Mutating a minibinder against a Parvularculaceae oligoketide cyclase

An arginine on a helix of the target, an oligoketide cyclase from Parvularculaceae, met the starting binder through nonpolar packing, backbone hydrogen bonding and a salt bridge. All structures and binding effects described here were computed, not measured.

Target sequence: MGHHQERTFVPFTPTQMFDLVAAVEDYPRFIPWIEALRVKERKAEHLVADMIVKYTIFRESFRSRVALDRPNMAIDVDYIRGPLKSLSNHWRFEKEPNGCTIDFCIDFEFKNPLLQTVANQLIDKAFRRLSSAFTDEAHRRYQPIAATASKTA

Starting design, a 69-residue minibinder: DDRFFEELAEEEGKDDILVRLYDKMKKNGNGEVTDEDFDEVFDKHGVPKEEHEYFRKLFRAILDFILND

Predicted starting complex, target first:
């Protein structure tokens, strides 16, 4: 069973970061290993998307249901199909005086035990890169809150 | 970045599959892991022969992911 949890401060509002993460169709533009993403179903409170992850010759398709809970500033991702046995992913966007704390949690299981072992070793590195991609994109889209906010955090 | 593999070797030891593959890469001196190197390491880890081609492709991508930004 693989697990990663990360709390990251960003100098942007919870709503801004919620909107950024919820805009899944933009992911291929700023997350290099996401080749394509197609929304199969879109409702006010959820979407279903197919995502093609590609890195060099590695290429796999993932289908997920993304629950969008704007009143609670929460996004929850459930796995439908792909190379995994299971996946669950939770985003929380917590209000701070000068920004937002993003609480990210992911749990996953590969069908193959060798892949699970390797993934457990890589997961922190992979998700730190993902977090950096979102933070960098936020700085491109939005103005940081107040001069006291660090744009490198 | 070699720091990832150094930390991994300290945490998991020399018998870890990624540490072994990285050691093969360093020994070869050209940034490559050969198909023969992969197969040797996979045999030590009990990977069935019919799965070797899939895992060679996958681990090449994983090594590239770790080493390149």
């Amino acid at each position: 069973m693989g697990h990663h949890q990360e709390r990251t401060f960003v100098p942007f509002t919870p709503t801004q970061m919620f909107d950024l993460v919820a805009a899944v169709e933009d992911y291929p533009r700023f997350i290099p290993w996401i080749e394509a993403l197609r929304v199969k179903e879109r409702k006010a409170e959820h979407l279903v998307a197919d995502m093609i992850v590609k890195y060099t010759i590695f290429r796999e398709s993932f289908r997920s249901r993304v629950a969008l809970d704007r009143p609670n500033m929460a996004i929850d991702v459930d796995y439908i199909r792909g190379p995994l046995k299971s996946l669950s992913n939770h985003w929380r966007f917590e209000k701070e005086p000068n920004g937002c704390t993003i609480d990210f949690c992911i749990d996953f299981e590969f069908k193959n035990p060798l892949l699970q072992t390797v993934a457990n070793q890589l997961i922190d590195k992979a998700f730190r890169r993902l977090s950096s991609a979102f933070t960098d994109e936020a700085h491109r889209r939005y103005q940081p809150i107040a001069a006291t906010a660090s744009k490198t955090a | 970045d070699d720091r990832f593999f150094e930390e991994l070797a300290e945490e998991e030891g020399k018998d870890d599959i990624l540490v072994r593959l990285y050691d093969k890469m360093k020994k070869n001196g050209n940034g490559e892991v050969t198909d023969e190197d992969f197969d040797e390491v996979f045999d030590k880890h009990g990977v069935p022969k019919e799965e070797h081609e899939y895992f060679r492709k996958l681990f090449r991508a994983i090594l590239d992911f770790i080493l390149n930004d």

That arginine, Arg129, lay near the target's Tyr55, at one end of a largely hydrophobic surface that included Leu114, Leu115, Val118 and Leu122. The binder covered this surface mainly with its fourth helix and served as the first working design.

Candidate 1. Binder Asp16→Thr and Phe65→Ile were made together. Asp16, in a loop, had hydrogen-bonded to target Gln121, while Phe65, on helix 4, had packed against Tyr55, Ala126 and Arg129. The pair was predicted to weaken binding and was dropped. No reliable pose emerged, and the cost could not be divided between the lost carboxylate and the lost ring.

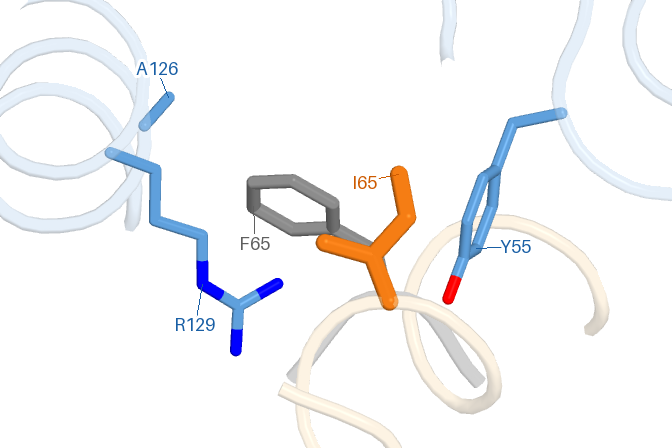
Phe65→Ile overlaid on the earlier pose near Tyr55, Ala126 and Arg129, with the old side chain gray, the new one orange and target residues blue. Each close-up shows one of several predicted models, with close polar atoms joined by dashes; the text goes by what most predictions agree on, which may be fewer bonds.

Candidate 2. Phe59→Leu changed a helix 4 residue that had rested on target Leu114 and Val118. It was predicted to stabilize the complex greatly and entered the working design. Leu59 touched only Val118, but binder Tyr54, Ala61 and Ile66 gained contacts with target Phe58, Tyr55 and Lys125, respectively. A smaller hydrophobic side chain may have let the helix settle more closely.

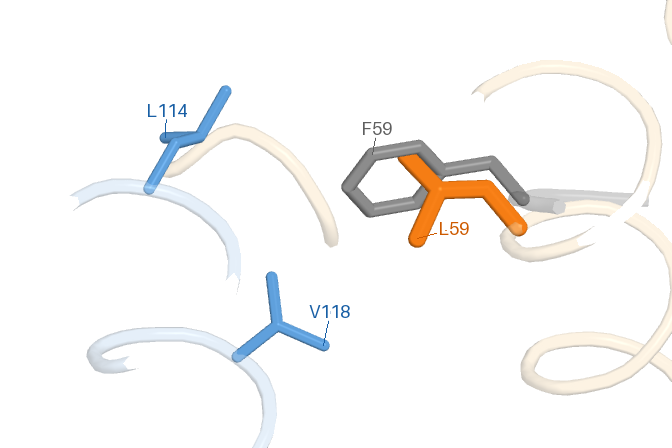
Phe59→Leu beside target Leu114 and Val118.

Candidate 3. Phe55→Tyr added a hydroxyl to a binder ring lying against target Asn112, Leu114 and Leu115. The change was computed to be highly unfavorable and was discarded. The tyrosine kept Asn112 and Leu115 but lost Leu114, perhaps because the hydroxyl was hard to accommodate beside the leucines.

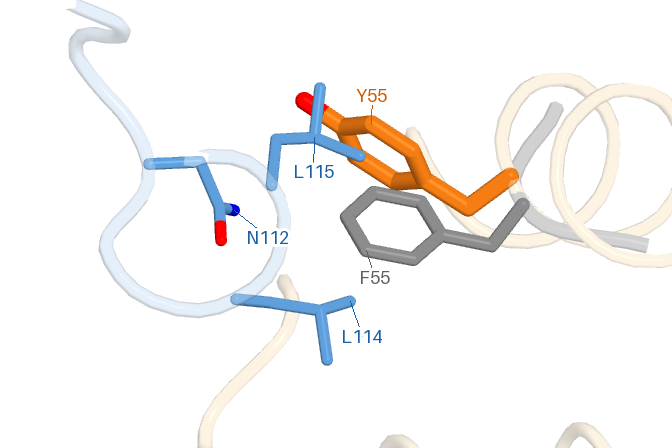
Binder Phe55→Tyr with target Asn112, Leu114 and Leu115.

Candidate 4. Phe65→Val was tried alone. In the working design, this ring sat among target Trp33, Tyr55, Leu122, Lys125, Ala126 and Arg129. The candidate ranked far lower, so phenylalanine stayed. Its placement was uncertain, but valine was probably too small to fill the pocket.

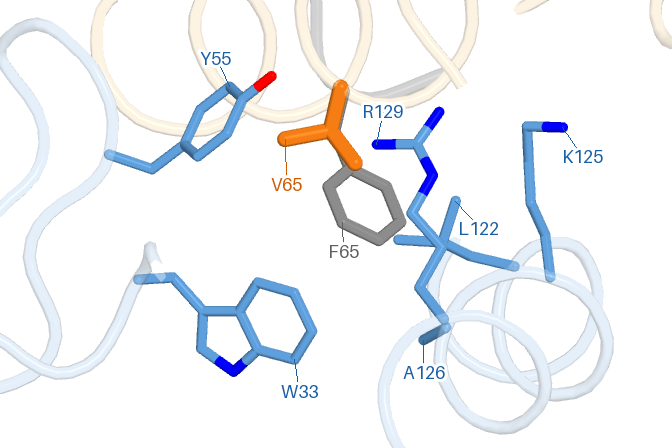
Phe65→Val overlaid on the earlier pose among target Trp33, Tyr55, Leu122, Lys125, Ala126 and Arg129.

Candidate 5. Ile62→Glu was combined with Asp69→Met. Ile62, on helix 4, had packed against target Val118 and Leu122, and the terminal Asp69 had formed a salt bridge with Lys125. Predicted binding diminished sharply, and neither was kept. With no dependable pose, both a charge on the hydrophobic face and the loss of an ion pair remained plausible causes.

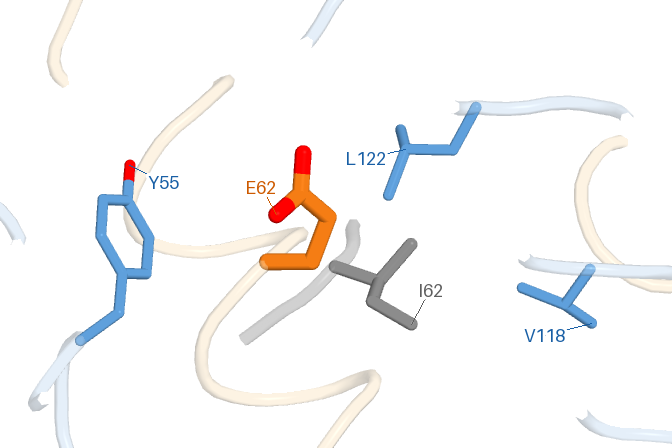
Ile62→Glu overlaid on the earlier pose near target Tyr55, Val118 and Leu122.

Candidate 6. Lys57→Ile and Asp64→Glu both fell on helix 4. The lysine had touched the target's Ile57, and the aspartate had packed against target Tyr55 and Thr56, hydrogen-bonding to the former. Together they were predicted to boost binding, and both joined the working design. The new isoleucine reached target Phe58 as well as Ile57. Glu64 kept the packing without the hydrogen bond, and binder Ile66 lost Lys125. Better nonpolar coverage at position 57 was a possible explanation, though the pair did not isolate it.

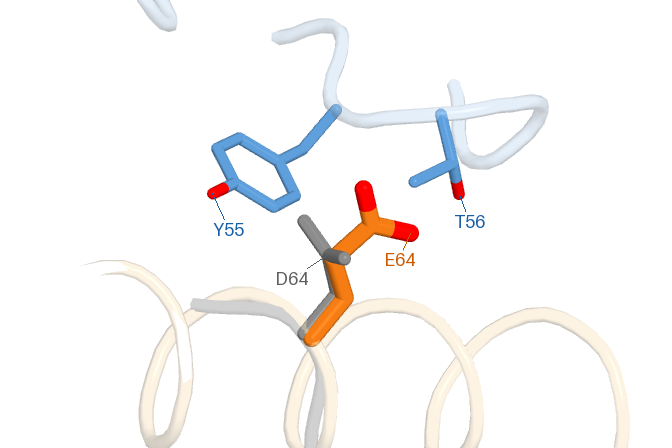
Asp64→Glu beside target Tyr55 and Thr56.

Candidate 7. Leu59→His replaced a binder residue that by now only grazed target Leu115 and Val118. It was predicted to destabilize the complex severely and was rejected. The binder could not be placed with confidence. Light as the contact was, the position appeared to need a nonpolar, nonaromatic side chain, possibly for the binder's own packing.

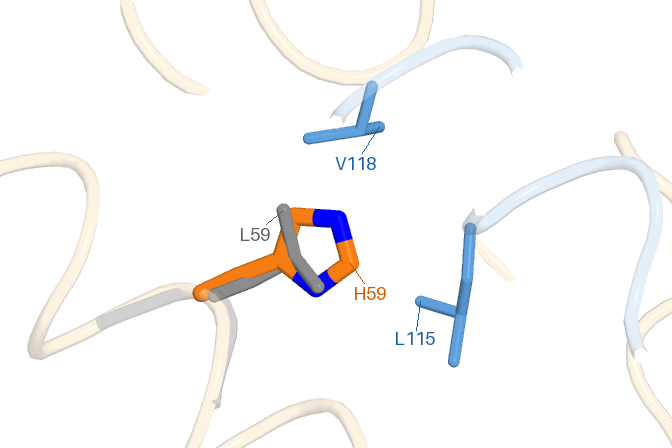
Leu59→His overlaid on the earlier pose near target Leu115 and Val118.

Candidate 8. Ile66→Trp and Asn68→Val altered the binder's C-terminal end. Ile66 had leaned on target Leu122, while Asn68 had hydrogen-bonded to Tyr55 and, through a backbone bond, to Arg129. This candidate ranked far lower and was set aside. No trustworthy pose resulted; tryptophan may have crowded the site, and valine lacked a polar side chain to offer the tyrosine.

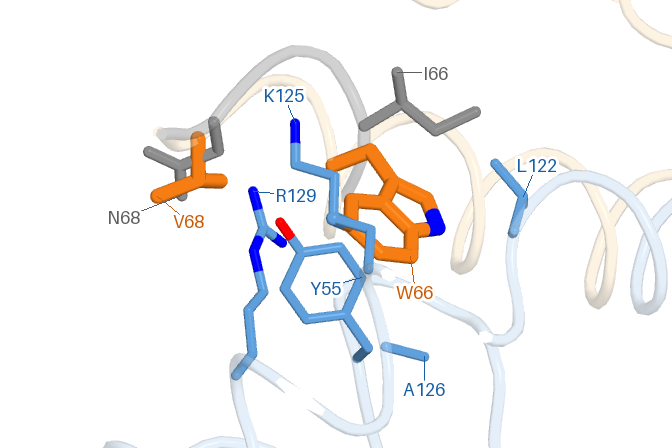
Ile66→Trp and Asn68→Val with target Tyr55, Leu122, Lys125, Ala126 and Arg129.

Candidate 9. Leu18→Asn, on helix 2, accompanied Phe55→Trp. The old residues had contacted target Val118 and Leu115, respectively. The combination was computed to be strongly unfavorable and went no further. The binding mode was unresolved. Either a polar amide against valine or an oversized ring could have been responsible, the latter echoing the tyrosine result.

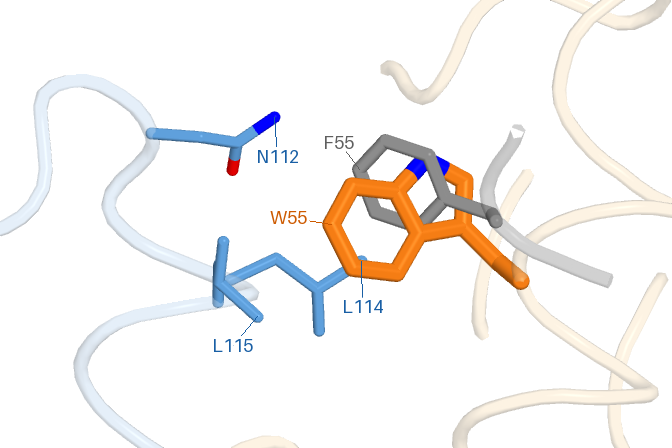
Phe55→Trp near target Asn112, Leu114 and Leu115.

Candidate 10. Asn68→Gln lengthened the binder loop residue bonded to target Tyr55 and Arg129. Predicted binding was essentially unchanged, and asparagine was retained. Glutamine preserved the hydrogen bond to Tyr55 but lost the backbone bond to Arg129, which suggested that the latter mattered little.

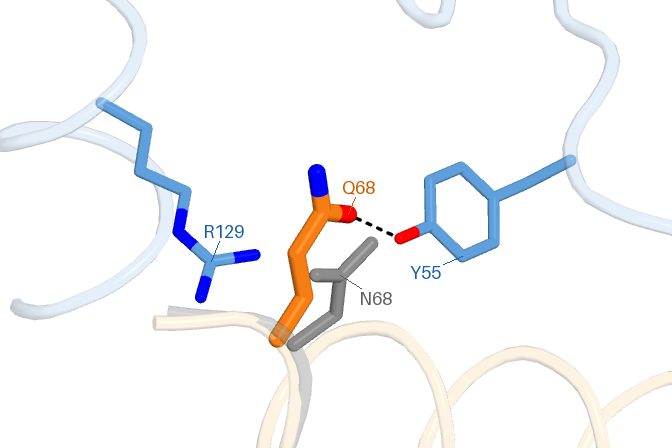
Asn68→Gln with target Tyr55 and Arg129.

Candidate 11. Ile57→Ala, Phe65→Met and Asp69→Glu came together. Binder Ile57 had covered target Ile57 and Phe58, Phe65 had occupied its pocket, and Asp69 had paired with Lys125 and Arg129. The set was predicted to weaken binding greatly and was abandoned. No credible pose was found. Since the terminal charge was conserved, reduced packing at positions 57 and 65 seemed the likelier cause.

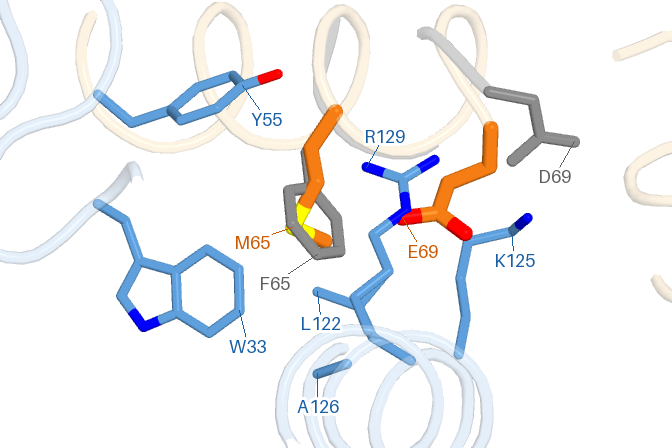
Phe65→Met and Asp69→Glu overlaid on the earlier pose near target Trp33, Tyr55, Leu122, Lys125, Ala126 and Arg129.

Candidate 12. Phe65→Met was next joined by Ile66→Val and Asn68→Asp, at positions that had touched the pocket, target Leu122, and target Tyr55 and Arg129, respectively. The candidate ranked lower, leaving the working design intact. Met65 retained only Tyr55 and Arg129, Val66 shifted to Lys125, and Asp68 still bonded to Tyr55. Binder Glu64 lost its packing, despite small gains elsewhere. Incomplete filling of the pocket probably contributed.

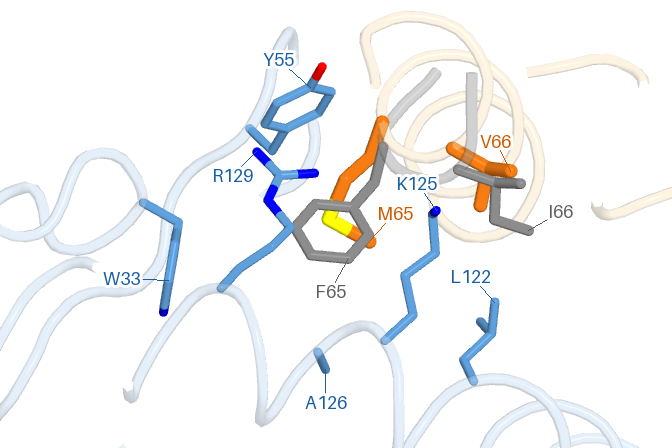
Phe65→Met and Ile66→Val among target Trp33, Tyr55, Leu122, Lys125, Ala126 and Arg129.

Candidate 13. Phe65→His put a smaller, polar ring in the pocket between target Trp33, Tyr55 and the Arg129 helix. Predicted binding diminished steeply, and the mutation was not adopted. His65 merely brushed Tyr55 and Arg129, and distant contacts rearranged, with binder Leu18 moving from Val118 to Gln121. Aromaticity alone was apparently not enough to anchor the binder.

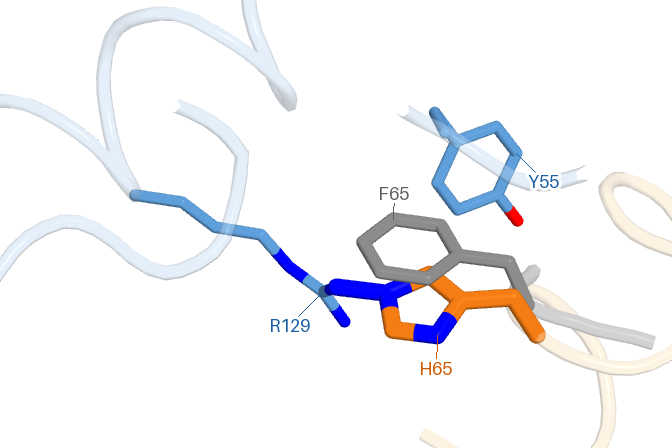
Phe65→His near target Tyr55 and Arg129, with the old binder overlaid on the new pose.

Candidate 14. Glu64→Asp restored the binder's original residue at a position packed against target Tyr55 and Thr56. The candidate ranked about level, and glutamate remained. Asp64 regained its hydrogen bond to Tyr55, while binder Ala61 lost contact with that ring. The acids seemed interchangeable, pointing to Lys57→Ile as the source of the gain in candidate 6.

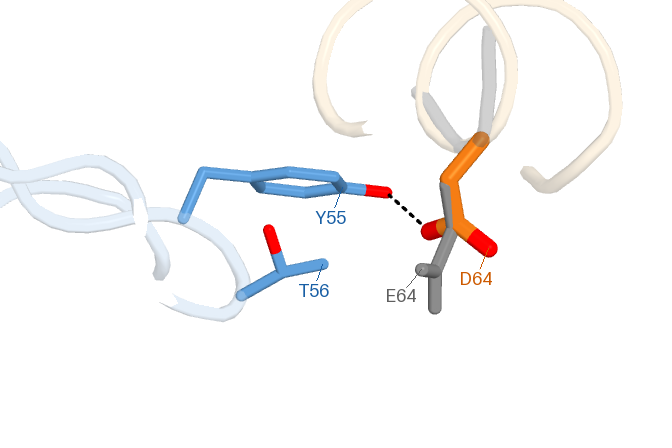
Glu64→Asp beside target Tyr55 and Thr56.

Candidate 15. Leu8→Met changed a helix 1 residue resting on target Gln121. It was computed to be unfavorable and was left behind. Methionine kept that contact, and binder Leu18 also reached Gln121, so the contacts did not explain the decline.

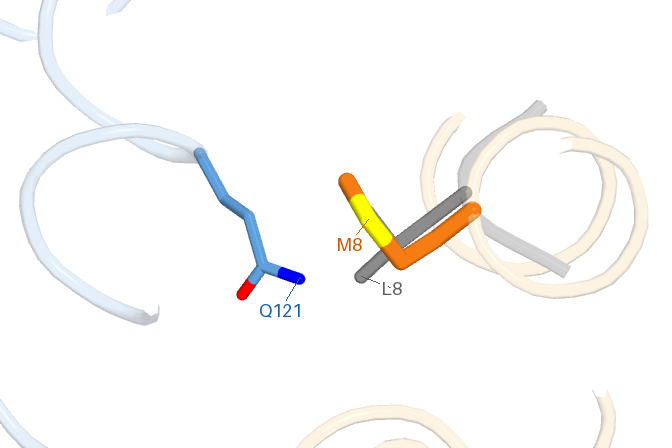
Leu8→Met beside target Gln121.

Candidate 16. Ala61→Arg introduced a long, charged side chain where helix 4 had lain against target Tyr55. The complex was predicted to be heavily destabilized, so alanine stayed. Arg61 contacted Thr56 instead, while binder Leu18, His45 and Tyr54 lost their packing on Val118, Leu114 and Phe58, respectively. Other contacts formed, but the added bulk had probably displaced the binder.

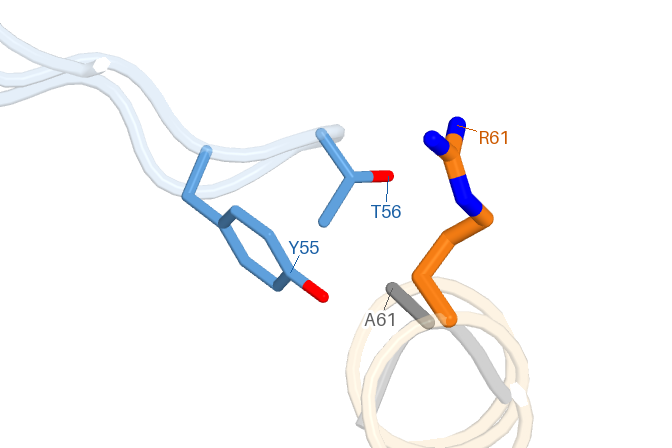
Ala61→Arg near target Tyr55 and Thr56, with the old binder overlaid on the new pose.

Candidate 17. Leu18→Arg and Ile57→Met replaced binder residues that had packed on target Val118 and on target Ile57 and Phe58, respectively. The pair ranked far lower and was discarded. It gave no convincing pose. As with asparagine, a polar group at position 18 may have suited Val118 poorly, although neither substitution was tested alone.

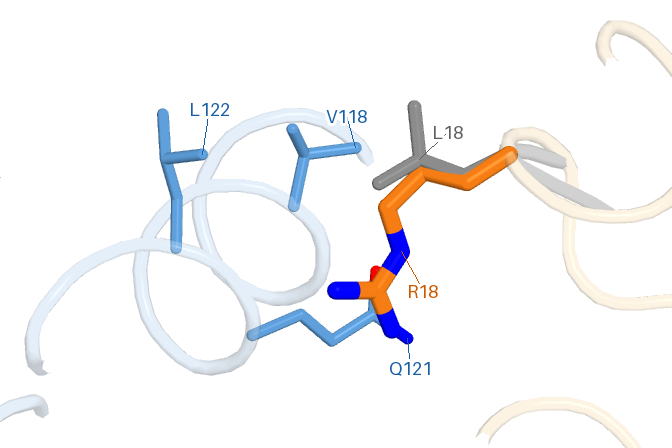
Leu18→Arg overlaid on the earlier pose near target Val118, Gln121 and Leu122.

Candidate 18. Asp1→Ser, Ile17→Leu and Glu51→Asp were combined. Asp1 had made no lasting target contact, Ile17 on helix 2 had packed against Leu114, and Glu51 had skimmed Asn112. The trio was predicted to strengthen binding and was carried forward. Leu17 still met Leu114, while Ser1 and Asp51 had no persistent partners. The contacts offered no clear explanation, and no single mutation could be credited.

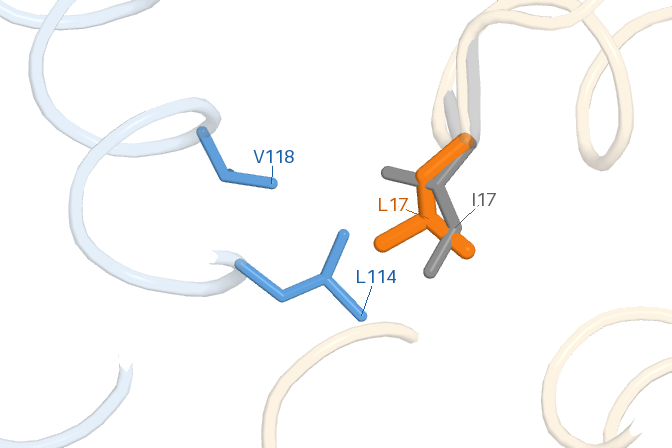
Ile17→Leu near target Leu114 and Val118.

Candidate 18 was the best design overall, ranking far above the start with a confidently predicted interface. It carried Asp1→Ser, Ile17→Leu, Glu51→Asp, Lys57→Ile, Phe59→Leu and Asp64→Glu.

Final design: SDRFFEELAEEEGKDDLLVRLYDKMKKNGNGEVTDEDFDEVFDKHGVPKEDHEYFRILLRAILEFILND

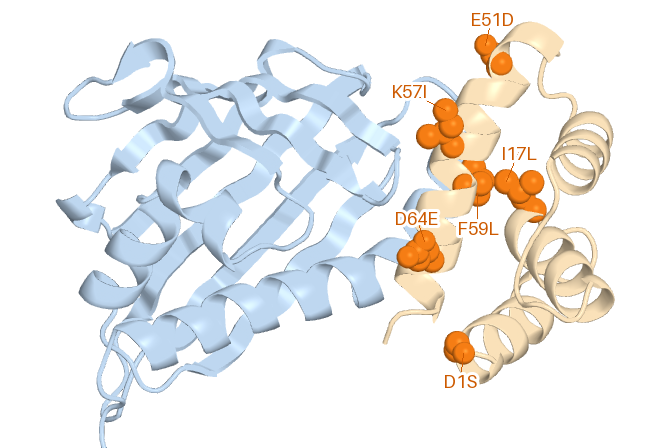
The final complex, with the target pale blue, the binder pale orange and side chains that differ from the start as orange spheres.

For this target, the predictions favored phenylalanine at binder position 65, filling the pocket bounded by Trp33, Tyr55, Leu122, Lys125, Ala126 and Arg129. Every candidate that replaced it ranked lower. They also favored a continuous hydrophobic face: binder Leu17 on target Leu114, Leu18 on Val118, Phe55 on Leu115, Ile57 and Leu58 on Phe58, and Ile62 and Ile66 on Leu122. Fit appeared to matter more than size, with leucine preferred at binder positions 8 and 59 and alanine at 61.

Polar residues belonged at the edges, where position 64 accepted either acid, position 68 accepted either amide, and Asp16 and Asp69 met target Gln121 and Lys125. The predictions argued against smaller or more polar replacements for Phe65, larger rings at 55, aromatics at 59 and arginine at 61. On the weaker evidence of combined mutations, they also disfavored polar or charged side chains at 18 and 62 and tryptophan at 66.